A lone histidine stands out in the site considered here, projecting from a helix beside a spread of β-strands. It belongs to the target, a heavy metal-binding domain-containing protein from Neolewinella, of which this sequence may be a single domain.

Target sequence: MLTTTVDQLTTHHITQYLGVVSGSSIIGGEERGLLAAALGAAADGIPAPYERLEREARLRAMDHMRQQAELVGGQAIVGLQIKHELLDASRQITLVLALGTAVKLQGW

The binder was a 92-residue minibinder, which began as: SERKRPERLVDRIIKYAIKAVKKQAKRRGIKKIGKALKRQLDLLKEILKPFLIKKGYTEEEAEKVLEKSIRNQTKKNLSPEQLKDYEEEVNN

Here is the predicted structure of the unmutated complex.
Amino acid sequence: MLTTTVDQLTTHHITQYLGVVSGSSIIGGEERGLLAAALGAAADGIPAPYERLEREARLRAMDHMRQQAELVGGQAIVGLQIKHELLDASRQITLVLALGTAVKLQGW
Amino acid sequence: SERKRPERLVDRIIKYAIKAVKKQAKRRGIKKIGKALKRQLDLLKEILKPFLIKKGYTEEEAEKVLEKSIRNQTKKNLSPEQLKDYEEEVNN
Repeated sequence: MLTTTVDQLTTHHITQYLGVVSGSSIIGGEERGLLAAALGAAADGIPAPYERLEREARLRAMDHMRQQAELVGGQAIVGLQIKHELLDASRQITLVLALGTAVKLQGW
Repeated sequence: SERKRPERLVDRIIKYAIKAVKKQAKRRGIKKIGKALKRQLDLLKEILKPFLIKKGYTEEEAEKVLEKSIRNQTKKNLSPEQLKDYEEEVNN
């Protein structure tokens, strides 16, 4: 599904705004350990890099958002925002939130 | 105590999610957020319930903590009109 950070599409005309769609995921200190164990990385005892965990969480949040857009009949998502909220003083838990607006396109 | 820290974290995550949905809707001039907010909060319950169980809550306790947090945070952070819209979606 076409997804953009801008409020409009230069290649398509928006015919209908269907509403806000969103998805979320959590990155935590224990999630980092659990993910490493699930992937078998514990064989060498090294936790997965934060950048990979963040990317995977971001993609999960976006996938959930796209699923909601499909359920409401959306053909694209405009105004994509990816937000990270560090919810622990030690930064052990991070919320990744994907937000956008589901739309219908002309000729689609 | 030991349970107060996970519950405060749940409250912060739910509050943040409500505010983020409100901000996105405001930027688009969308007045009705109840459906989107219900979907977001249902998803967060699914993610946060295993976290609470791992912290020693039973499934029933975790569900009660999440429902209480959602109820309190929606009442605190939604306008009366938005709260009515949200509650209609929950009850349908």

All structures and binding changes described here were predicted by computation, not observed. Each trial mutated the parent sequence, meaning the best design up to that point. The starting design could not be placed reliably on the target, so it offered no trustworthy contacts to reason from.

## Trial 1: L9Y and A20E

The L9Y/A20E variant was predicted to bind the target less avidly than the parent sequence. Both mutations lay in the binder's first helix, one swapping leucine for a larger, more polar ring and the other replacing a methyl group with an acidic side chain. The variant's placement was also uncertain, and neither mutation could be singled out.

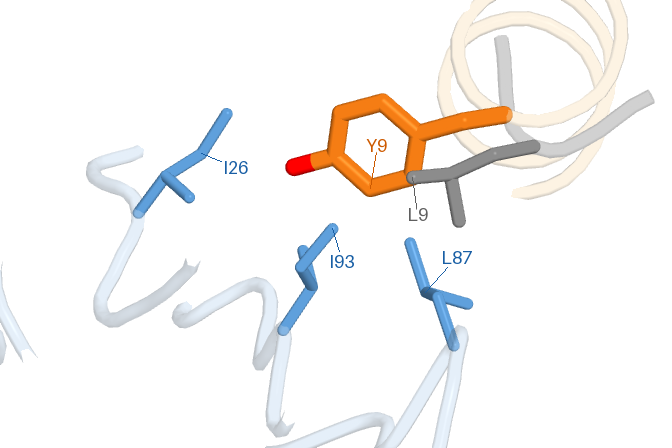
L9Y is shown near target I26, L87 and I93, with the old side chain in gray, the new one in orange and the target's residues in blue. The close-ups each come from a single predicted structure, whose polar contacts are dashed; the text goes by what most predictions agree on, which may be fewer bonds.

## Trial 2: I30E

Set against the parent sequence, the I30E variant was inferior in modelled binding. A branched hydrocarbon in the loop after the first helix became a negatively charged side chain. Charge is costly to bury, but no dependable complex showed whether this position was buried.

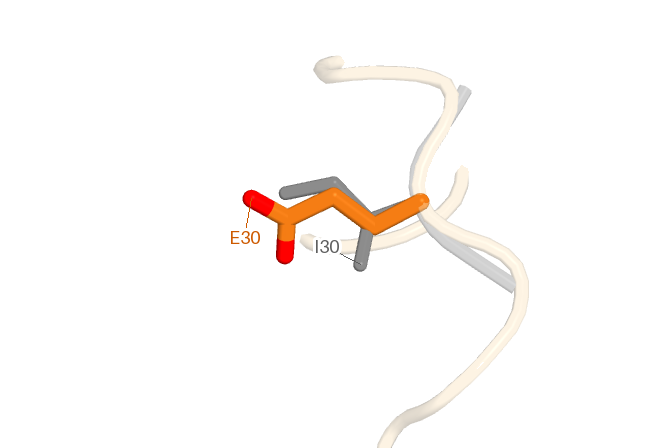
I30E is shown with the old binder laid onto the new pose and no target residue near enough to draw.

## Trial 3: R12K and Q24N

Our model suggested that R12K with Q24N hindered recognition of the target. These first-helix mutations were conservative: lysine kept the positive charge with fewer hydrogen-bond donors, and asparagine kept the amide on a shorter stem. No reliable contacts explained the decline.

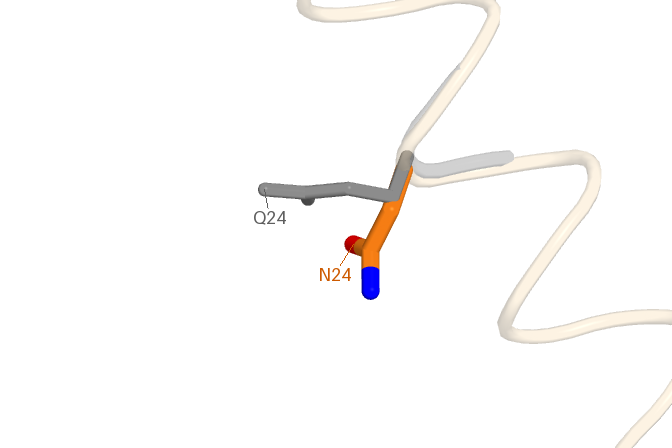
Q24N is shown with the old binder laid onto the new pose, too far from any target residue for one to appear.

## Trial 4: Q24A

With Q24A, the binder was expected to bind worse. Alanine suits a helix well, but it has neither the reach nor the hydrogen bonding of glutamine. Because this mutation came alone, it hinted that the glutamine was useful, although any partner remained unidentified.

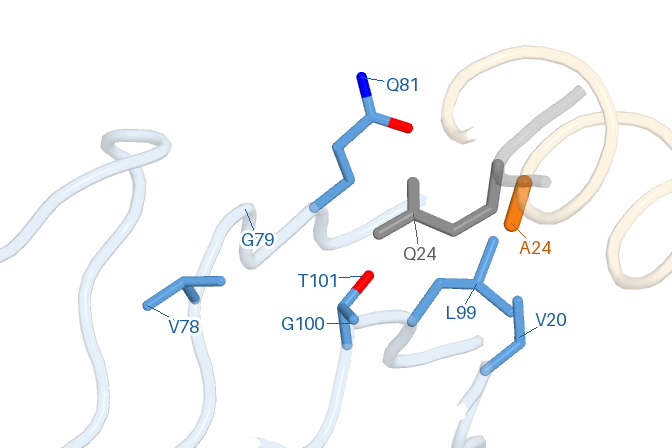
Q24A is shown among target V20, V78, G79, Q81, L99, G100 and T101.

## Trial 5: I13K

Taken alone, I13K gave a variant predicted to bind less tightly than the parent sequence. It put a charge in place of a hydrophobic side chain in the first helix. That could have disturbed either an interface or the binder's own core, and the uncertain docking could not distinguish them.

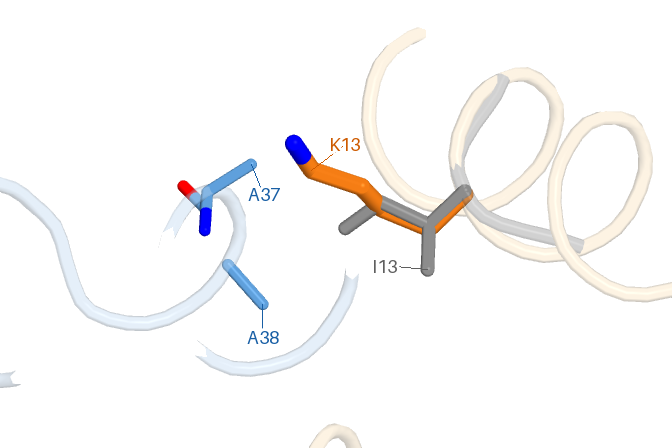
I13K is shown near target A37 and A38, with the old binder laid onto the new pose.

## Trial 6: I47Y

The I47Y variant was likely, by the computation, to bind less avidly than the parent sequence. Here the second helix received a broad, hydroxyl-tipped ring in place of compact isoleucine. A poorer fit was plausible, but there were no credible contacts to confirm it.

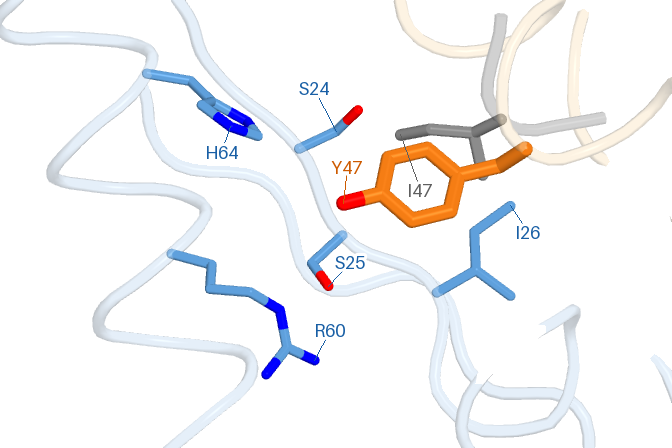
I47Y is shown with target S24, S25, I26, R60 and H64.

## Trial 7: L9F

When L9F was compared with the parent sequence, its predicted binding proved inferior, and its position on the target stayed unresolved. Phenylalanine kept this first-helix position hydrophobic while making it larger and flatter. Together with trial 1, this suggested that an aromatic ring was a poor substitute for the leucine.

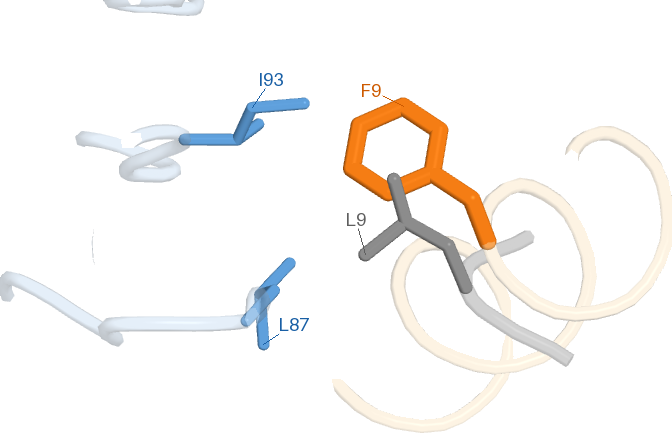
L9F is shown beside target L87 and I93.

## Trial 8: Y16H and A20E

The model indicated that Y16H with A20E impaired recognition. A smaller, more polar ring and a new acid sat one turn apart on the first helix, in a binder that still did not dock convincingly. A20E had now appeared in two unfavorable pairs, but never alone, so its share was unknown.

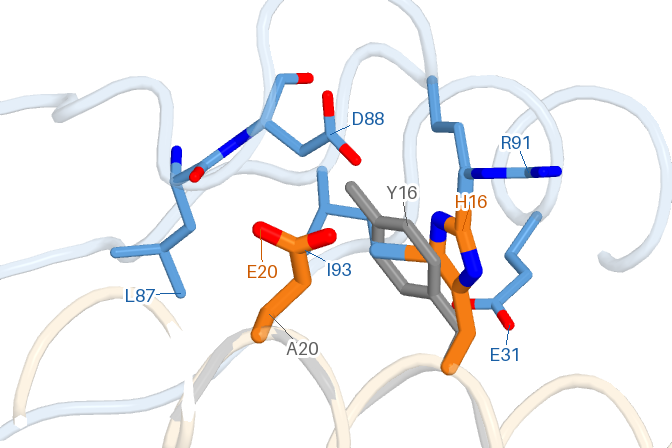
Y16H and A20E are shown with target E31, L87, D88, R91 and I93, the old binder laid onto the new pose.

## Trial 9: R12H and Y16K

Carrying R12H and Y16K, the binder was expected to bind about equally well. In effect, a positive charge moved one turn along the first helix, leaving a mostly neutral ring behind. A tie between two poorly placed designs said little about what either position needed, and the parent sequence was kept.

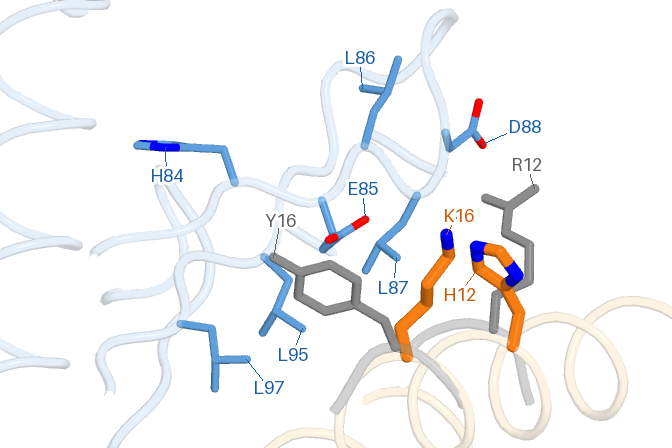
R12H and Y16K are shown with target H84, E85, L86, L87, D88, L95 and L97.

## Trial 10: Q40Y and I47A

Taken together, Q40Y and I47A were predicted to make binding less tight. They added bulk at one point on the second helix and removed it two turns later, losing an amide and most of a hydrophobic side chain. Without a settled complex, the cost could not be divided between them.

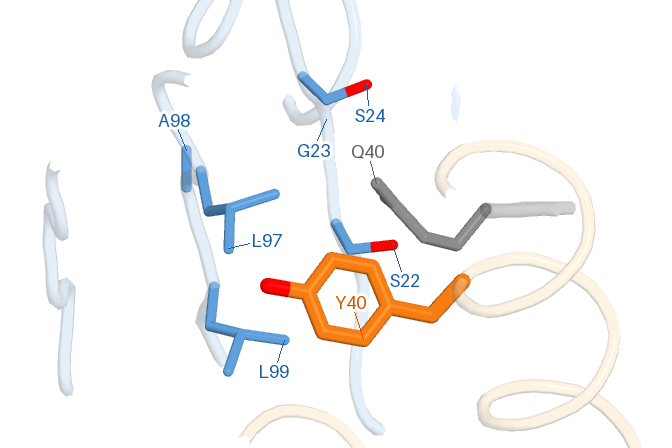
Q40Y is shown with target S22, G23, S24, L97, A98 and L99.

## Trial 11: I13V and I30G

The I13V/I30G variant was computed to bind less avidly than the parent sequence. The first helix lost a single carbon, while the following loop lost a whole side chain and gained flexibility. Both reduced hydrophobic surface, a possible cause that the unreliable placement left untested.

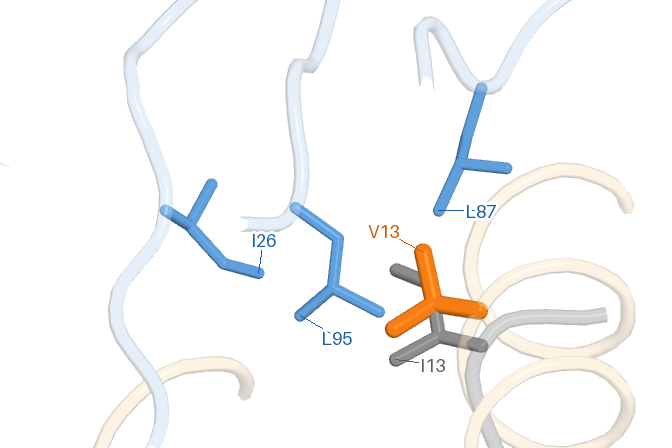
I13V is shown beside target I26, L87 and L95.

## Trial 12: R39T and L44S

Weighed against the parent sequence, R39T with L44S was inferior in predicted binding. The second helix exchanged a long basic residue and a hydrophobic one for short hydroxyl-bearing residues. Threonine and serine favor helices less, which may have mattered, but no dependable contacts accounted for the result.

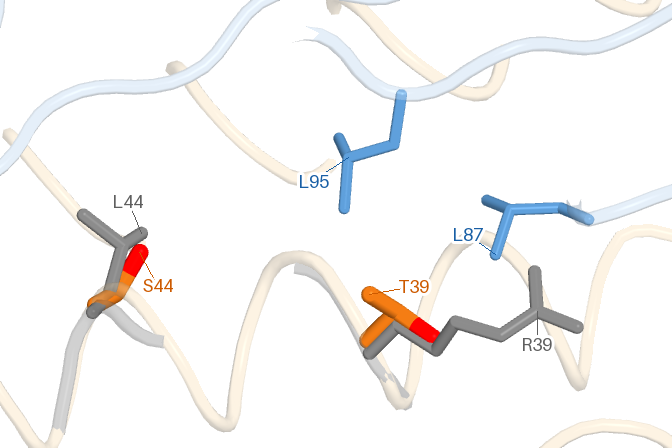
R39T and L44S are shown with target L87 and L95, the old binder laid onto the new pose.

## Trial 13: K54R and K55R

Our model suggested that K54R with K55R left recognition essentially unchanged. Both mutations preserved positive charge at the end of the second helix, and the binder's placement remained in doubt. The starting design therefore stayed the parent sequence.

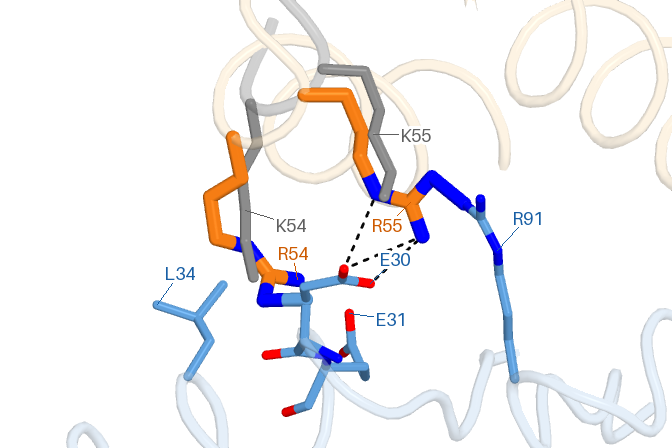
K54R and K55R are shown with target E30, E31, L34 and R91.

## Trial 14: R5Y and L43Q

With R5Y and L43Q, the binder was predicted to bind better, and it now took up a well-defined position on the target. Y5, early in the first helix, lay against target D88 and hydrogen-bonded to it. Q43, in the second helix, rested on target G23 and H64, the site's histidine, and hydrogen-bonded to both the backbone and the side chain of target S24.

Glutamine resembles leucine in size, but its amide can pair with polar groups on an exposed strand. Such directional bonds on both helices may have fixed the binder's orientation, though neither mutation was tested separately. Both were carried forward in the new parent sequence.

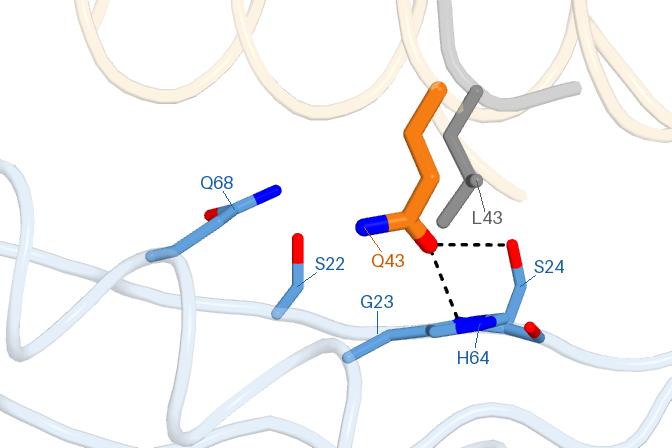
L43Q is shown with target S22, G23, S24, H64 and Q68.

## Trial 15: Y16R and Q24L

As a pair, Y16R and Q24L were predicted to make binding far less tight, and the defined placement disappeared. In the parent sequence, Y16 had covered target K83, E85, L95 and L97. Binder Q24 had touched target V20 and L99 while hydrogen-bonding to the backbone of G79.

Leucine could not make that bond, and arginine would have brought a charge toward two leucines and a lysine, albeit with E85 nearby. Either mutation might have been responsible. Still, every variant that replaced Q24 had fared worse, consistent with a need for both its length and its amide.

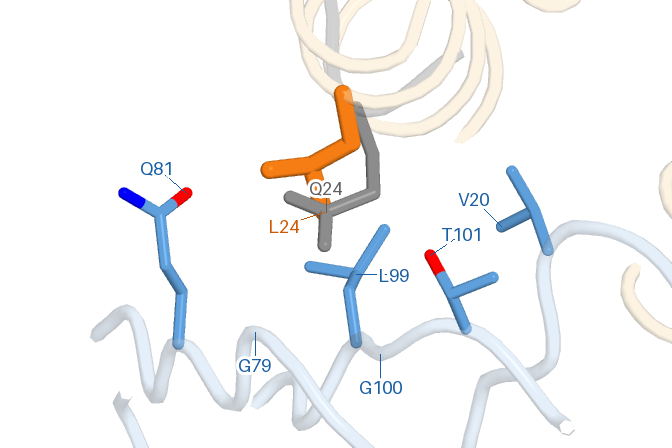
Q24L is shown with target V20, G79, Q81, L99, G100 and T101, the variant laid onto the earlier design's pose.

## Trial 16: I30K

The I30K variant was expected to bind far less avidly than the parent sequence. The loop isoleucine had sat against target G19, and with lysine the binder could no longer be positioned reliably. Glycine has no side chain, so it leaves a flat stretch of strand that a hydrocarbon can cover. A flexible, charged residue was probably a poor cover.

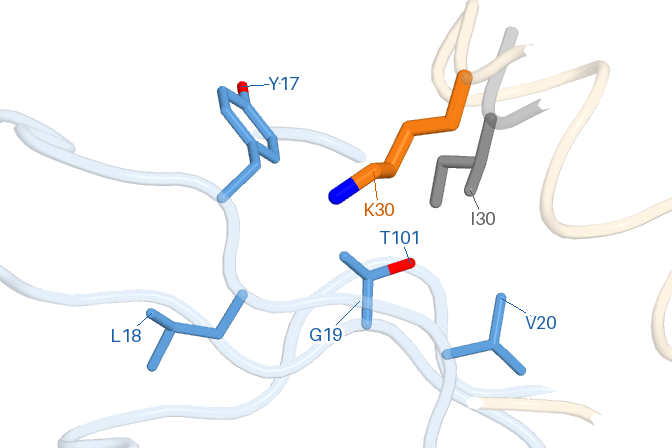
I30K is shown with target Y17, L18, G19, V20 and T101.

## Trial 17: I30E

Set against the parent sequence, which now included Y5 and Q43, I30E was far inferior in modelled binding. It too removed the isoleucine from target G19 and left the docking uncertain. Since both charges were damaging, the likely problem was the loss of hydrophobic bulk, whatever the sign of the charge. That reading also fitted trial 2 and the I30G variant of trial 11.

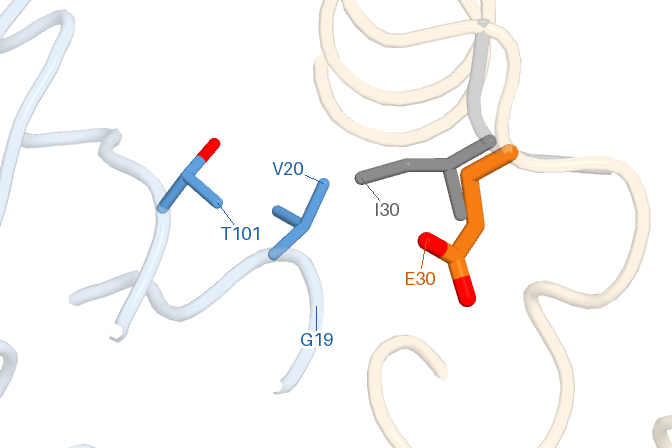
I30E is shown with target G19, V20 and T101.

## Trial 18: Y16L

Our model suggested that Y16L greatly enhanced recognition of the target. Whereas tyrosine had spread across target K83, E85, L95 and L97, leucine touched only E85 and L95. Elsewhere, binder L44 came to rest on target S24, and binder Q43 gave up its bond to the S24 side chain while keeping the one to the backbone.

The contacts alone did not explain so large a gain. Perhaps the smaller side chain let the helices seat more comfortably while keeping a hydrophobic surface against target L95, which histidine, lysine and arginine would have supplied less well. Y16L joined the parent sequence.

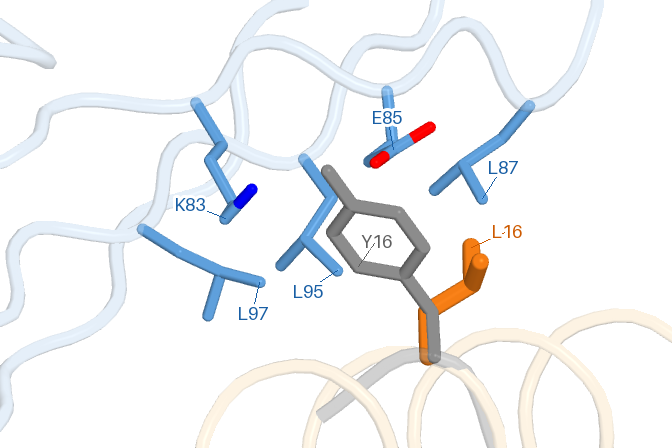
Y16L is shown with target K83, E85, L87, L95 and L97.

## Trial 19: I13M

With I13M, the binder was predicted to bind about as well as before. Isoleucine in the first helix had nestled against target L87 and L95. The longer methionine kept both and reached I26, but binder L44 lost touch with target S24, so the changes may have offset each other. Methionine's acceptability, unlike lysine's in trial 5, suggested that hydrophobic character mattered here. The parent sequence was retained.

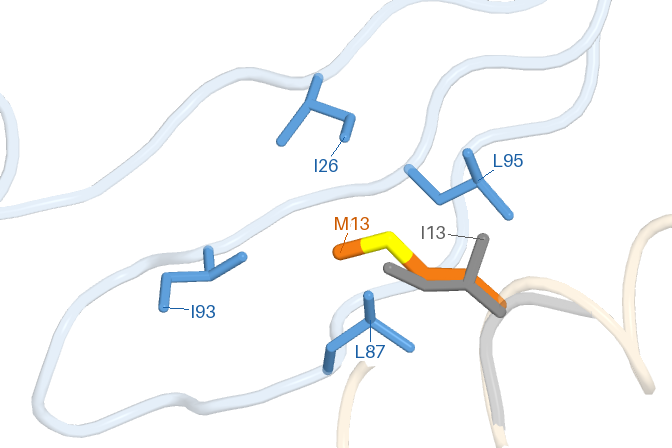
I13M is shown with target I26, L87, I93 and L95.

## What the target wanted

The best design came from trial 18 and carried R5Y, Y16L and L43Q. It was predicted to bind far better than the starting design, through a confidently modelled interface.

Its sequence: SERKYPERLVDRIIKLAIKAVKKQAKRRGIKKIGKALKRQLDQLKEILKPFLIKKGYTEEEAEKVLEKSIRNQTKKNLSPEQLKDYEEEVNN

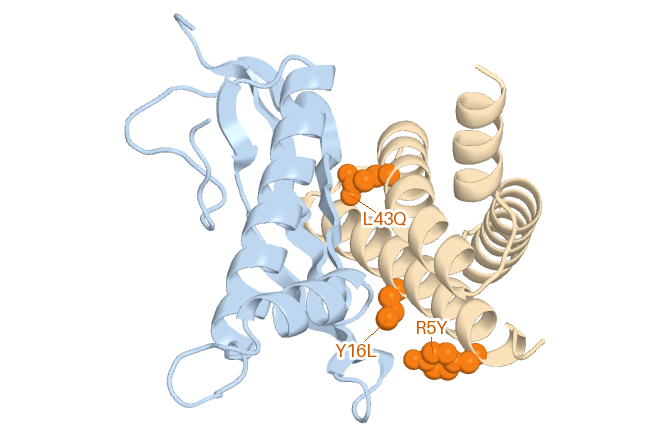
The whole final complex is shown with the target in pale blue, the binder in pale orange and the side chains that differ from the start as orange spheres.

The predictions favored a stripe of aliphatic residues along the binder's first helix. L9 and I13 met target L87, I13 and L16 met target L95, and A20 met target L99. Leucine was clearly preferred to tyrosine at position 16, and methionine was tolerated at 13. In the loop, the predictions favored hydrophobic I30 over target G19.

Polar binder residues framed this stripe. At one end, Y5 bonded to target D88 and leaned on R91, while R12 bonded to the backbone of target L86 and L87. At the other, Q24 and R27 bonded to the backbone of target G79, and R27 and R28 formed salt bridges with target D7. Binder K23 sat near the like-charged target K83, a possible liability that was never tested.

On the second helix, the favored design offered hydrogen bonds to the target's glycine- and serine-rich strand: R39 to the backbone of V20, Q40 to S22 and S24, and Q43 to the backbone of S24. Binder L44 and I47 covered that same serine, with Q43 and I47 against the target's H64.

Above all, the predictions argued against a charge at binder position 30. More tentatively, because the evidence came from poorly placed designs or paired mutations, they disfavored aromatic rings at 9 and 47, lysine at 13, an acid at 20 and replacing the glutamine at 24.